Antibody substitutions against an archaeal YhbY family RNA-binding protein

The surface our binder covers brings together a short strand, the polar loop that follows it, one face of a helix and part of a second loop. It belongs to a YhbY family RNA-binding protein from Archaea, and the binder is an antibody Fv. Every structure and binding effect we discuss is computed rather than measured, so any of them may be mistaken.

Here is the target: MVDKTTRKEIITSLGPETPSVIIGRNGLTQAVVDEIASQLKKKGAIKISLHPSIEHRDSFVETLCKSTDAELVDLRGRKAILYRKR

And here is the starting antibody: VH: QVQLQQSGPGLVKPSQTLSLTCGISGDSISISSTTWNWLRQSPSRGLEWLGRTRYNNKWLNDYAVSMKSRITINPDTSRNQFSLQLNSVTPEDTAVYYCARATIPSSLFLDYVIAVWGRGTLVTVSS VL: QSVLTQPPSASGTPGQRVTISCSGSSSNIGREGVNWYQQVPGKPPKLLIYYNNRRPSGVSDRFSGSKSGTSASLAISGLQSEDEADYYCEAWDSSLSGWVFGGGTKLTVL

Here is the predicted structure of the unmutated complex.
């Protein structure tokens, strides 16, 4: 579980950045999940953007986090920050 | 490295079925990071996407709304190929037909983009 | 009528910068990334730009793209004779449930 201090540092670092991953309208295909998991393993935290057609963002991001063994750090609008301890 | 080899007749009579086949070399048709597409190009209508087949735990198809009533795209895993059947053709279906491979183009944009095209097959619909 | 609107022709002289516009709607360019294709006569289209402004490996940095609202633009700097071709924009359309293309722009290098 990410602690308060680490969470705050991640939000401060990635909050103003442009997303490093853009998820398209086809959502969470296995190829997408594998790529996001790989980036999390390398970077620890990433910022993603969600396609407008993804209507249930909380549920979508919950599924993504479970599939990539990640935690949700921040979800605002169509931007999410994910964290996975290295 | 991935190559697409199209085959099929170049002349089809009105009201009949247009049938084309696209062979795939250098990759398996069953790879989930890829979709297998048919498109066509004519002077009057330009480029049109017709539909695709893709594998995601099962075979799924997506067809352009305008073609949905007449089109079938079938994978053939044993031959590593996929086909197009277009029923009830008219002279307006005369076009160069392309098969094409769409993949995820980079680690940034995680969705399909059409990048590899077959050479094209001119199909003329005429009596 | 193509779903996306492009000028039917464009021209320039070697070394100049040329832009090609692509106009769509909220159901396509307004929601989706824009791709661009180059087609030399007698050959299939070749992917030139994906997701508004990204270049595939092997595509010259003389080619660039942009998107604003429901419109997109392809720019070609340092124009060369081999850039003479047809250019097509493309995007997914949510109303038609499929990829849609512009009518194409024939670029002439004078």
């Amino acid at each position: 579980m990410v602690d308060k201090t680490t969470r705050k540092e991640i939000i401060t670092s990635l909050g103003p950045e442009t997303p490093s991953v853009i998820i398209g309208r086809n959502g969470l295909t296995q190829a997408v999940v594998d790529e996001i998991a790989s980036q999390l393993k390398k970077k620890g935290a990433i910022k993603i953007s969600l396609h407008p057609s993804i209507e249930h963002r909380d549920s979508f991001v919950e599924t993504l986090c479970k599939s990539t063994d990640a935690e949700l750090v921040d979800l605002r609008g169509r931007k999410a920050i994910l964290y996975r301890k290295r | 490295q991935v190559q697409l080899q199209q085959s099929g007749p170049g002349l089809v009579k009105p009201s009949q079925t247009l049938s084309l086949t696209c062979g795939i070399s250098g990759d398996s048709i069953s790879i989930s990071s890829t979709t297998w597409n048919w498109l066509r190009q004519s002077p009057s209508r330009g480029l049109e996407w017709l539909g695709r087949t893709r594998y995601n735990n099962k075979w799924l198809n997506d067809y352009a709304v305008s073609m949905k009533s007449r089109i079938t795209i079938n994978p053939d895993t044993s031959r590593n190929q996929f086909s197009l059947q277009l029923n009830s053709v008219t002279p307006e279906d005369t076009a160069v037909y392309y098969c094409a491979r769409a993949t995820i183009p980079s680690s940034l944009f995680l969705d399909y983009v059409i990048a590899v095209w077959g050479r094209g097959t001119l199909v003329t619909v005429s009596s | 009528q193509s779903v996306l609107t492009q000028p039917p022709s464009a021209s320039g002289t070697p070394g100049q910068r040329v832009t090609i516009s692509c106009s769509g709607s909220s159901s396509n360019i307004g929601r989706e990334g824009v791709n661009w294709y180059q087609q030399v006569p007698g050959k299939p289209p070749k992917l030139l730009i994906y997701y508004n402004n990204r270049r595939p490996s092997g595509v010259s940095d003389r080619f660039s793209g942009s998107k604003s609202g429901t419109s997109a633009s392809l720019a070609i700097s340092g124009l060369q004779s081999e850039d003479e071709a047809d250019y097509y924009c493309e995007a997914w359309d949510s109303s038609l449930s499929g990829w849609v293309f512009g009518g194409g722009t024939k670029l002439t290098v004078l």

Numbering runs sequentially along each chain, without an antibody numbering scheme. At the start, heavy-chain CDR-H3 lies along the target strand around Ile22 and reaches the loop at Arg25 and Asn26. Light-chain residues meet target Ile22, Arg25 and His51. Each mutant is made from, and compared with, the best design so far, which we call the working design.

We begin with heavy-chain I104T, in CDR-H3, and predicted binding is greatly reduced. The isoleucine only grazes Ala31 and Val32 on the target helix, yet with threonine the antibody cannot be placed reliably. Such light contact hardly explains the loss; perhaps the larger hydrophobic side chain supports the loop's shape.

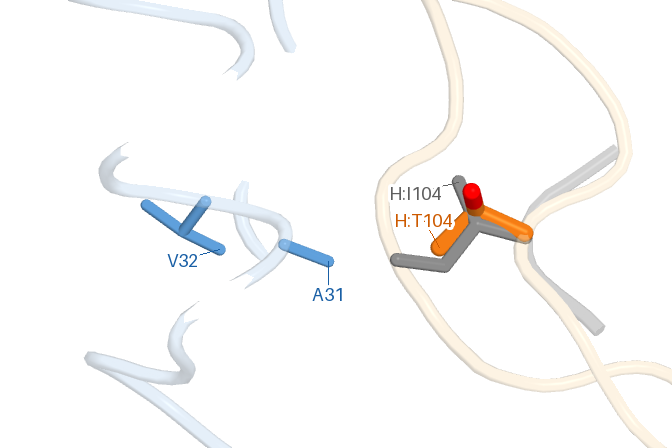
Heavy-chain I104T is shown beside target Ala31 and Val32, with the old side chain gray, the new one orange and the target's residues blue. Throughout, dashed lines are the polar contacts of just the one model drawn; the description keeps to bonds found in a majority of the models.

Further along CDR-H3, heavy-chain Y112H is predicted to impair binding severely. The tyrosine rests against target Asn26, while the histidine mutant has no dependable bound structure. A smaller, more polar ring may cover this loop less well.

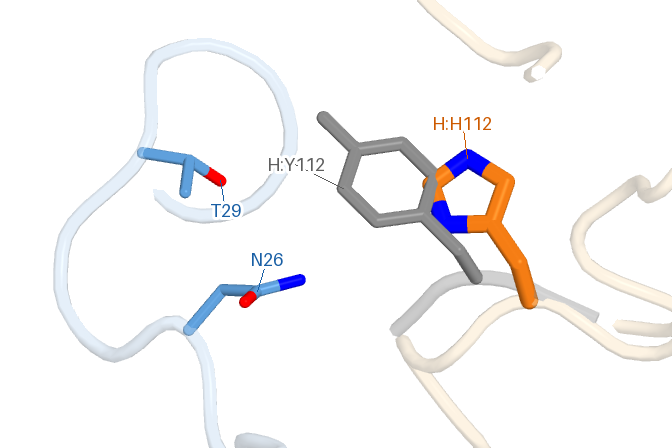
Heavy-chain Y112H appears with target Asn26 and Thr29.

For heavy-chain S107N+D111N, both in CDR-H3, the predicted effect is strongly negative. Ser107 uses its backbone to hydrogen-bond with target Gln39. Heavy-chain Asp111 sits against target Gly24 and Asn26, hydrogen-bonding to the Asn26 side chain and the backbone of Arg25 and Asn26. The mutant's placement is uncertain. A carboxylate is well suited to accepting bonds from backbone NH groups, so a neutral amide may be a poor replacement, but we cannot separate the two substitutions.

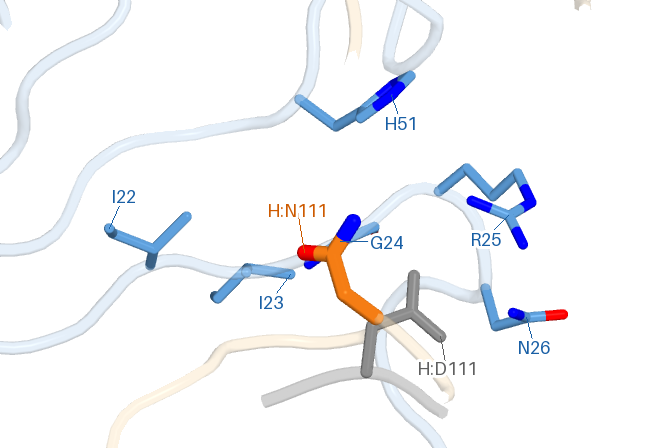
Heavy-chain D111N is overlaid on the earlier design's pose, near target Gly24, Arg25 and Asn26.

With heavy-chain I29V, in CDR-H1, predicted binding is improved. Neither side chain makes lasting contact with the target. Elsewhere, though, heavy-chain Asn56 now packs against target Thr29 and hydrogen-bonds to the backbone of Gln30, and heavy-chain Leu110 gains a backbone-to-backbone hydrogen bond with target Gly24. Trimming one carbon may let the loops settle differently. I29V enters the working design.

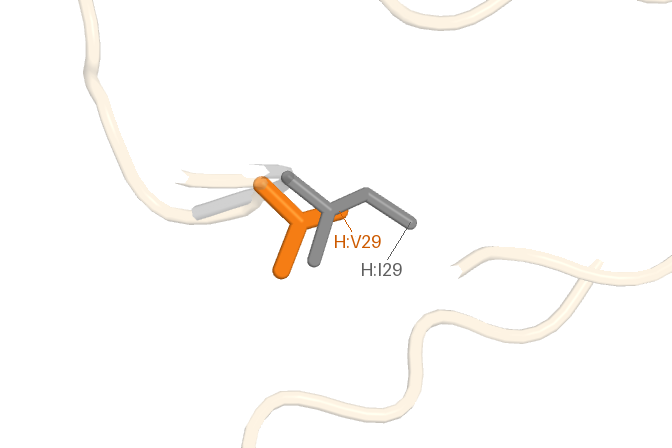
Heavy-chain I29V is shown with no target residue near enough to draw.

Now take heavy-chain Y112I + light-chain W99R, for which predicted binding falls sharply. In the working design, the tyrosine touches target Asn26 and Thr29 and hydrogen-bonds to Thr29, while the tryptophan, in CDR-L3, lies against target Arg25. No reliable complex emerges for the mutant. Isoleucine lacks the ring and hydroxyl, and arginine would bring positive charge close to Arg25; either could be costly.

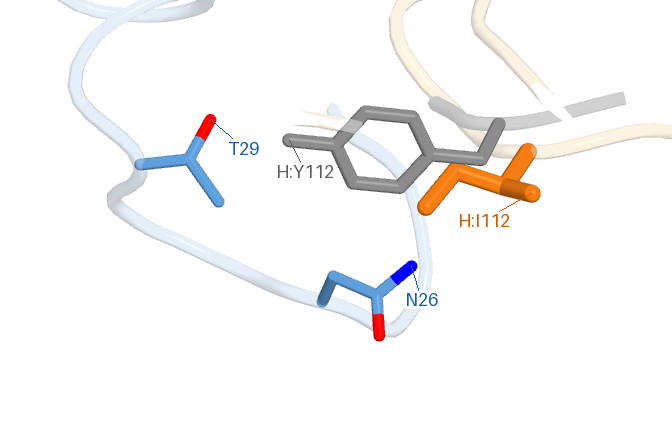
Heavy-chain Y112I is drawn beside target Asn26 and Thr29.

Heavy-chain S107G+Y112P has a large negative predicted effect. The original residues supply the backbone bond to target Gln39 and the contacts with Asn26 and Thr29, and we cannot tell where their replacements would lie. Glycine loosens a backbone, whereas proline constrains it and removes an NH group, so the pair may distort CDR-H3 as well as sacrificing the tyrosine.

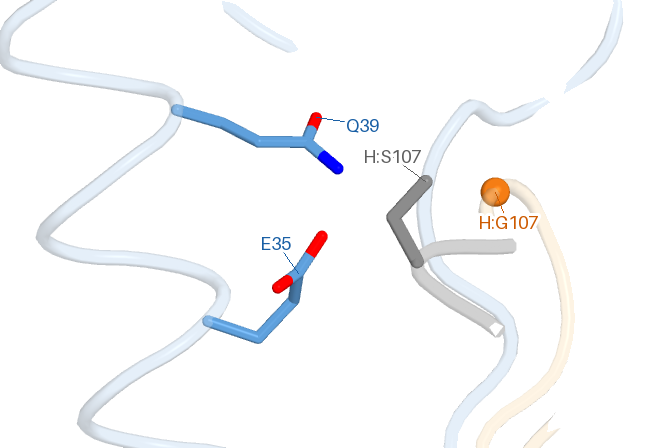
Heavy-chain S107G is seen with target Glu35 and Gln39.

With heavy-chain F109W+V113L, again in CDR-H3, predicted binding is much reduced. Phe109 leans on target Ile22, and heavy-chain Val113 has no consistent target partner. Both side chains grow, and the bound arrangement becomes uncertain. Crowding is plausible, either at the interface or within the antibody.

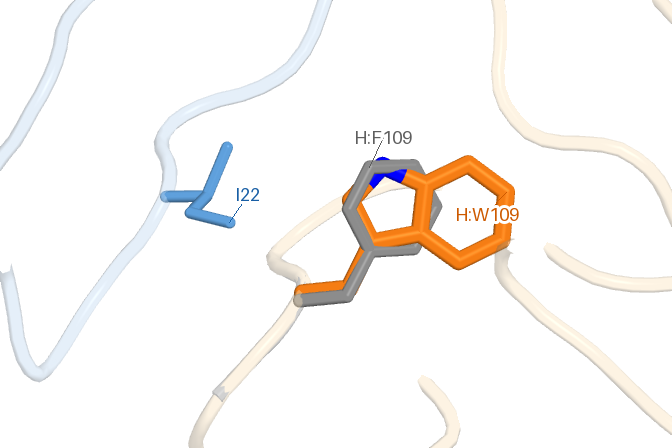
Heavy-chain F109W is shown next to target Ile22.

Heavy-chain F109Y is predicted to improve binding. Tyrosine packs against target Ile22 just as phenylalanine does, so the contacts do not explain the gain. Possibly the hydroxyl suits a partly exposed position while the ring preserves the hydrophobic contact. We carry F109Y forward.

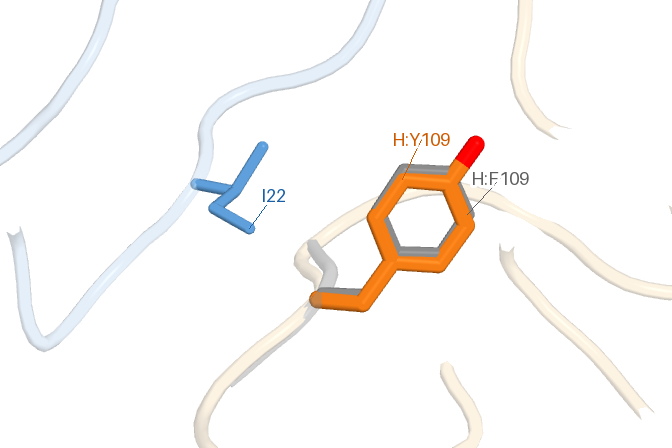
Heavy-chain F109Y is shown next to target Ile22.

Next comes heavy-chain L110Y+D111Y, and the predicted effect is strongly negative. Leu110 nestles among target Val21, Val32, Glu35 and Ile36, between strand and helix, while its backbone pairs with Ile22 and Gly24. Heavy-chain Asp111 at this stage adds a salt bridge with target Arg25 to its hydrogen bonds. The mutant finds no convincing fit. One tyrosine may be too bulky for the largely hydrophobic pocket, and the other removes the carboxylate.

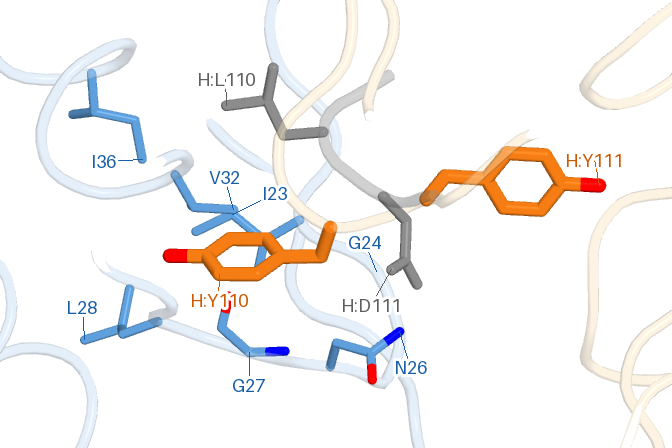
Heavy-chain L110Y+D111Y is overlaid on the earlier design's pose, with target residues including Gly24, Asn26, Val32 and Ile36.

Heavy-chain Y112F + light-chain Y51M greatly reduces predicted binding. Here we can inspect the new contacts. Phenylalanine packs against target Thr29 but loses the tyrosine's hydrogen bond to it and its contact with Asn26. In CDR-L2, methionine fails to maintain the contact that light-chain Tyr51 makes with target Ile22. Heavy-chain Leu108 gains packing with target Val21, apparently too little to compensate. Either tyrosine could account for the loss.

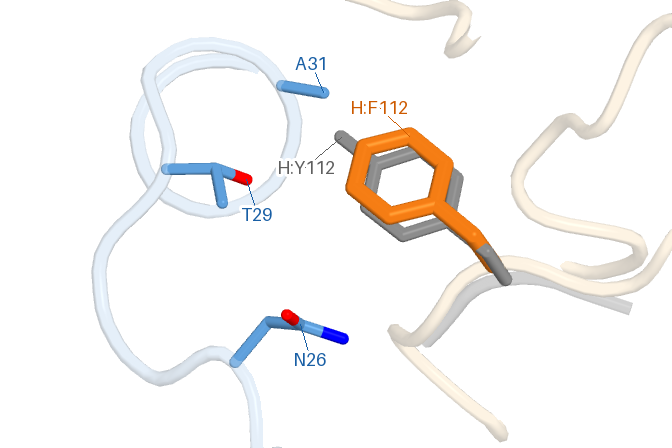
Heavy-chain Y112F appears with target Asn26, Thr29 and Ala31.

For heavy-chain L108S+D111R, predicted binding drops steeply. Leu108 touches target Ser20 and Ile22 and pairs with the Ile22 backbone, while heavy-chain Asp111 engages the target loop at Arg25 and Asn26. The mutant's contacts cannot be assigned with confidence. Serine offers less packing, and reversing the charge beside target Arg25 probably turns attraction into repulsion, though neither effect is isolated.

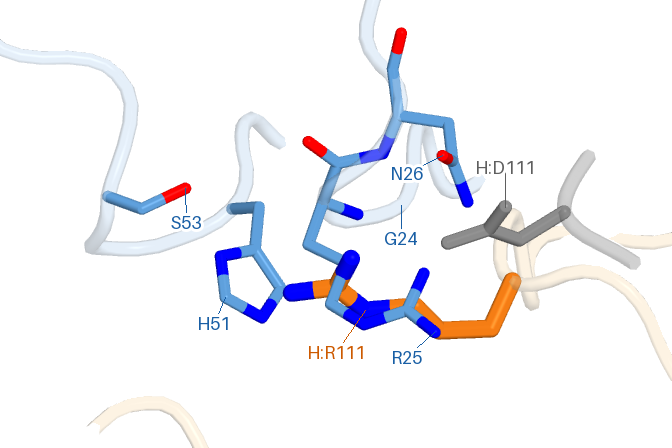
Heavy-chain D111R is overlaid on the earlier design's pose, near target Arg25, Asn26 and His51.

For heavy-chain L108R + light-chain G30E, the predicted effect is positive. Arginine gives up the leucine's packing but keeps the backbone bond with target Ile22, suggesting that this packing is dispensable. Light-chain position 30, in CDR-L1, has no regular target contact before or after. Nearby, light-chain Arg31 gains a hydrogen bond from its backbone to target His51, and light-chain Glu32 regains the salt bridge with target Arg25 seen in the starting design. Heavy-chain Arg52 also no longer holds its positive charge close to that target arginine. The benefit may come from these indirect shifts, and both substitutions join the working design, with neither singled out.

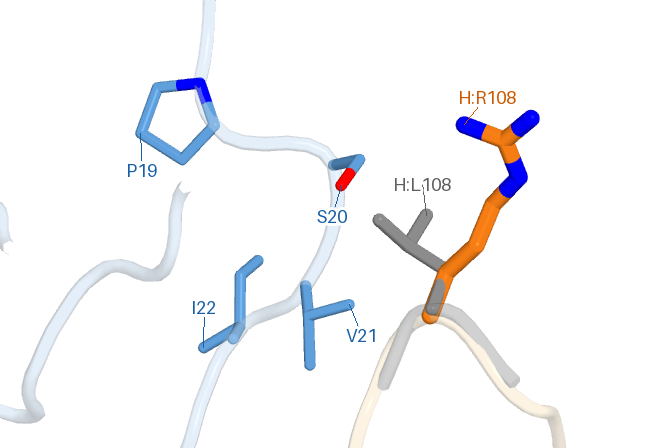
Heavy-chain L108R is drawn with target Pro19, Ser20, Val21 and Ile22.

Back in CDR-H1, heavy-chain I31S+T34S improves predicted binding. Neither position holds on to the target, with the old side chains or the new. Between them, however, heavy-chain Ser32 gains a hydrogen bond to the backbone of target Ala31. Smaller neighbours may help it approach the helix. The working design takes both substitutions.

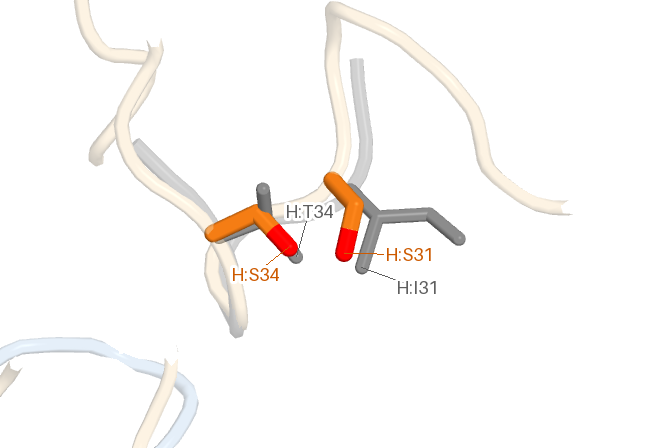
Heavy-chain I31S+T34S is shown with no target residue near enough to draw.

Heavy-chain D111A + light-chain Y51S is predicted to impair binding heavily. Alanine cannot supply the aspartate's hydrogen bonds to target Asn26 and the Arg25 backbone, and serine lacks the ring that covers target Ile22. The mutant yields no trustworthy complex, plausibly because two parts of the interface are weakened together.

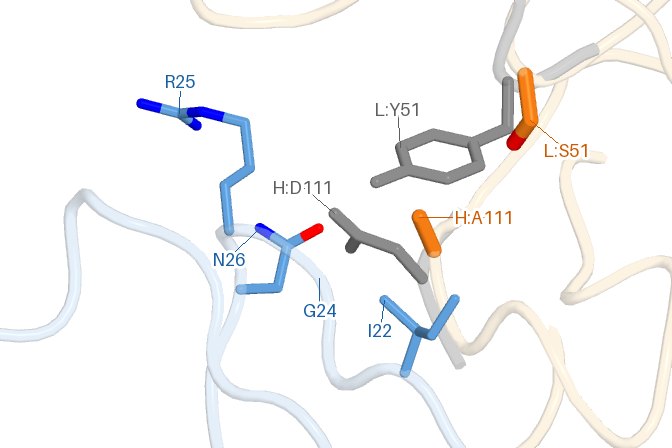
Heavy-chain D111A + light-chain Y51S is seen with target Ile22, Gly24, Arg25 and Asn26.

With heavy-chain S33T+L110R, predicted binding is reduced by a wide margin. Ser33, in CDR-H1, merely brushes target Ala31, whereas heavy-chain Leu110 occupies the pocket between strand and helix. The mutant's position on the target is unresolved. Burying a long, charged side chain among target Val21, Val32 and Ile36 seems the likelier problem, even with Glu35 nearby, but the threonine is not tested alone.

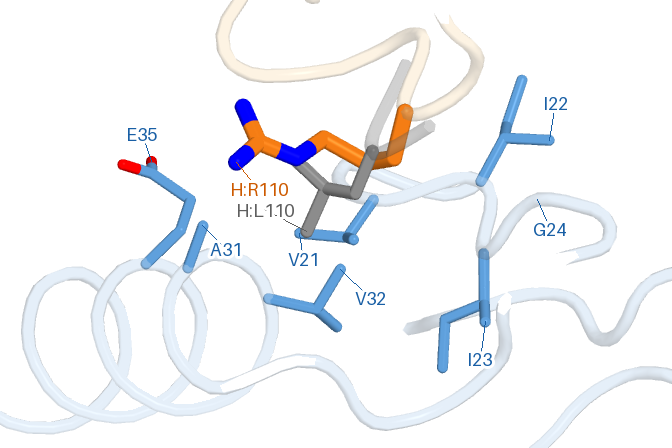
Heavy-chain L110R appears among target residues including Val21, Val32 and Glu35.

The best design overall therefore carries heavy-chain I29V+I31S+T34S+L108R+F109Y and light-chain G30E. Its predicted binding is greatly improved over the start, and its interface is modelled with confidence.

Here is its sequence: VH: QVQLQQSGPGLVKPSQTLSLTCGISGDSVSSSSSTWNWLRQSPSRGLEWLGRTRYNNKWLNDYAVSMKSRITINPDTSRNQFSLQLNSVTPEDTAVYYCARATIPSSRYLDYVIAVWGRGTLVTVSS VL: QSVLTQPPSASGTPGQRVTISCSGSSSNIEREGVNWYQQVPGKPPKLLIYYNNRRPSGVSDRFSGSKSGTSASLAISGLQSEDEADYYCEAWDSSLSGWVFGGGTKLTVL

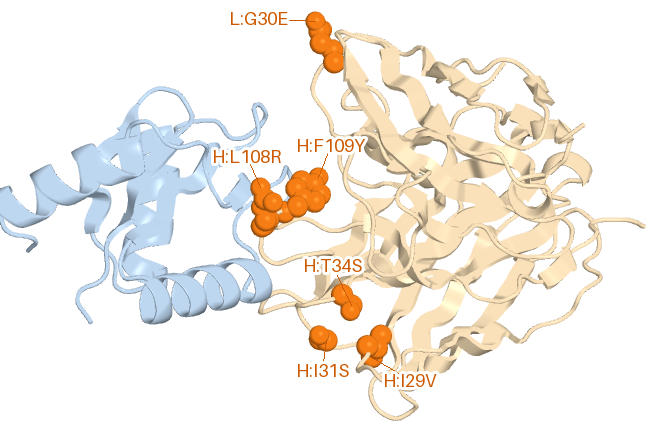
The whole final complex is shown with the target pale blue, the binder pale orange and the side chains that differ from the start as orange spheres.

So what does this target want from a binder? The predictions favor a CDR-H3 whose backbone, at heavy-chain positions 108 and 110, pairs with target Ile22 and Gly24. On that heavy-chain stretch they favor tyrosine at 109 against target Ile22, leucine at 110 in the hydrophobic pocket, aspartate at 111 bonding to the Arg25 and Asn26 loop, and tyrosine at 112 reaching Thr29. Heavy-chain Ile104 is worth keeping beside the helix, while 108 can take arginine, at least alongside light-chain G30E.

Around this core, the favored design keeps light-chain Tyr51 on target Ile22 and meets target Arg25 with an acid and an aromatic ring, light-chain Glu32 and Trp92. Smaller side chains at heavy-chain 29, and at 31 and 34 together, appear to help indirectly. The predictions argue against threonine at heavy-chain 104 and histidine at 112. With less certainty, because the evidence comes from paired substitutions, they also argue against bulk or charge at heavy-chain 110, losing the carboxylate at 111, and removing the aromatic rings that cover target Ile22 and Arg25.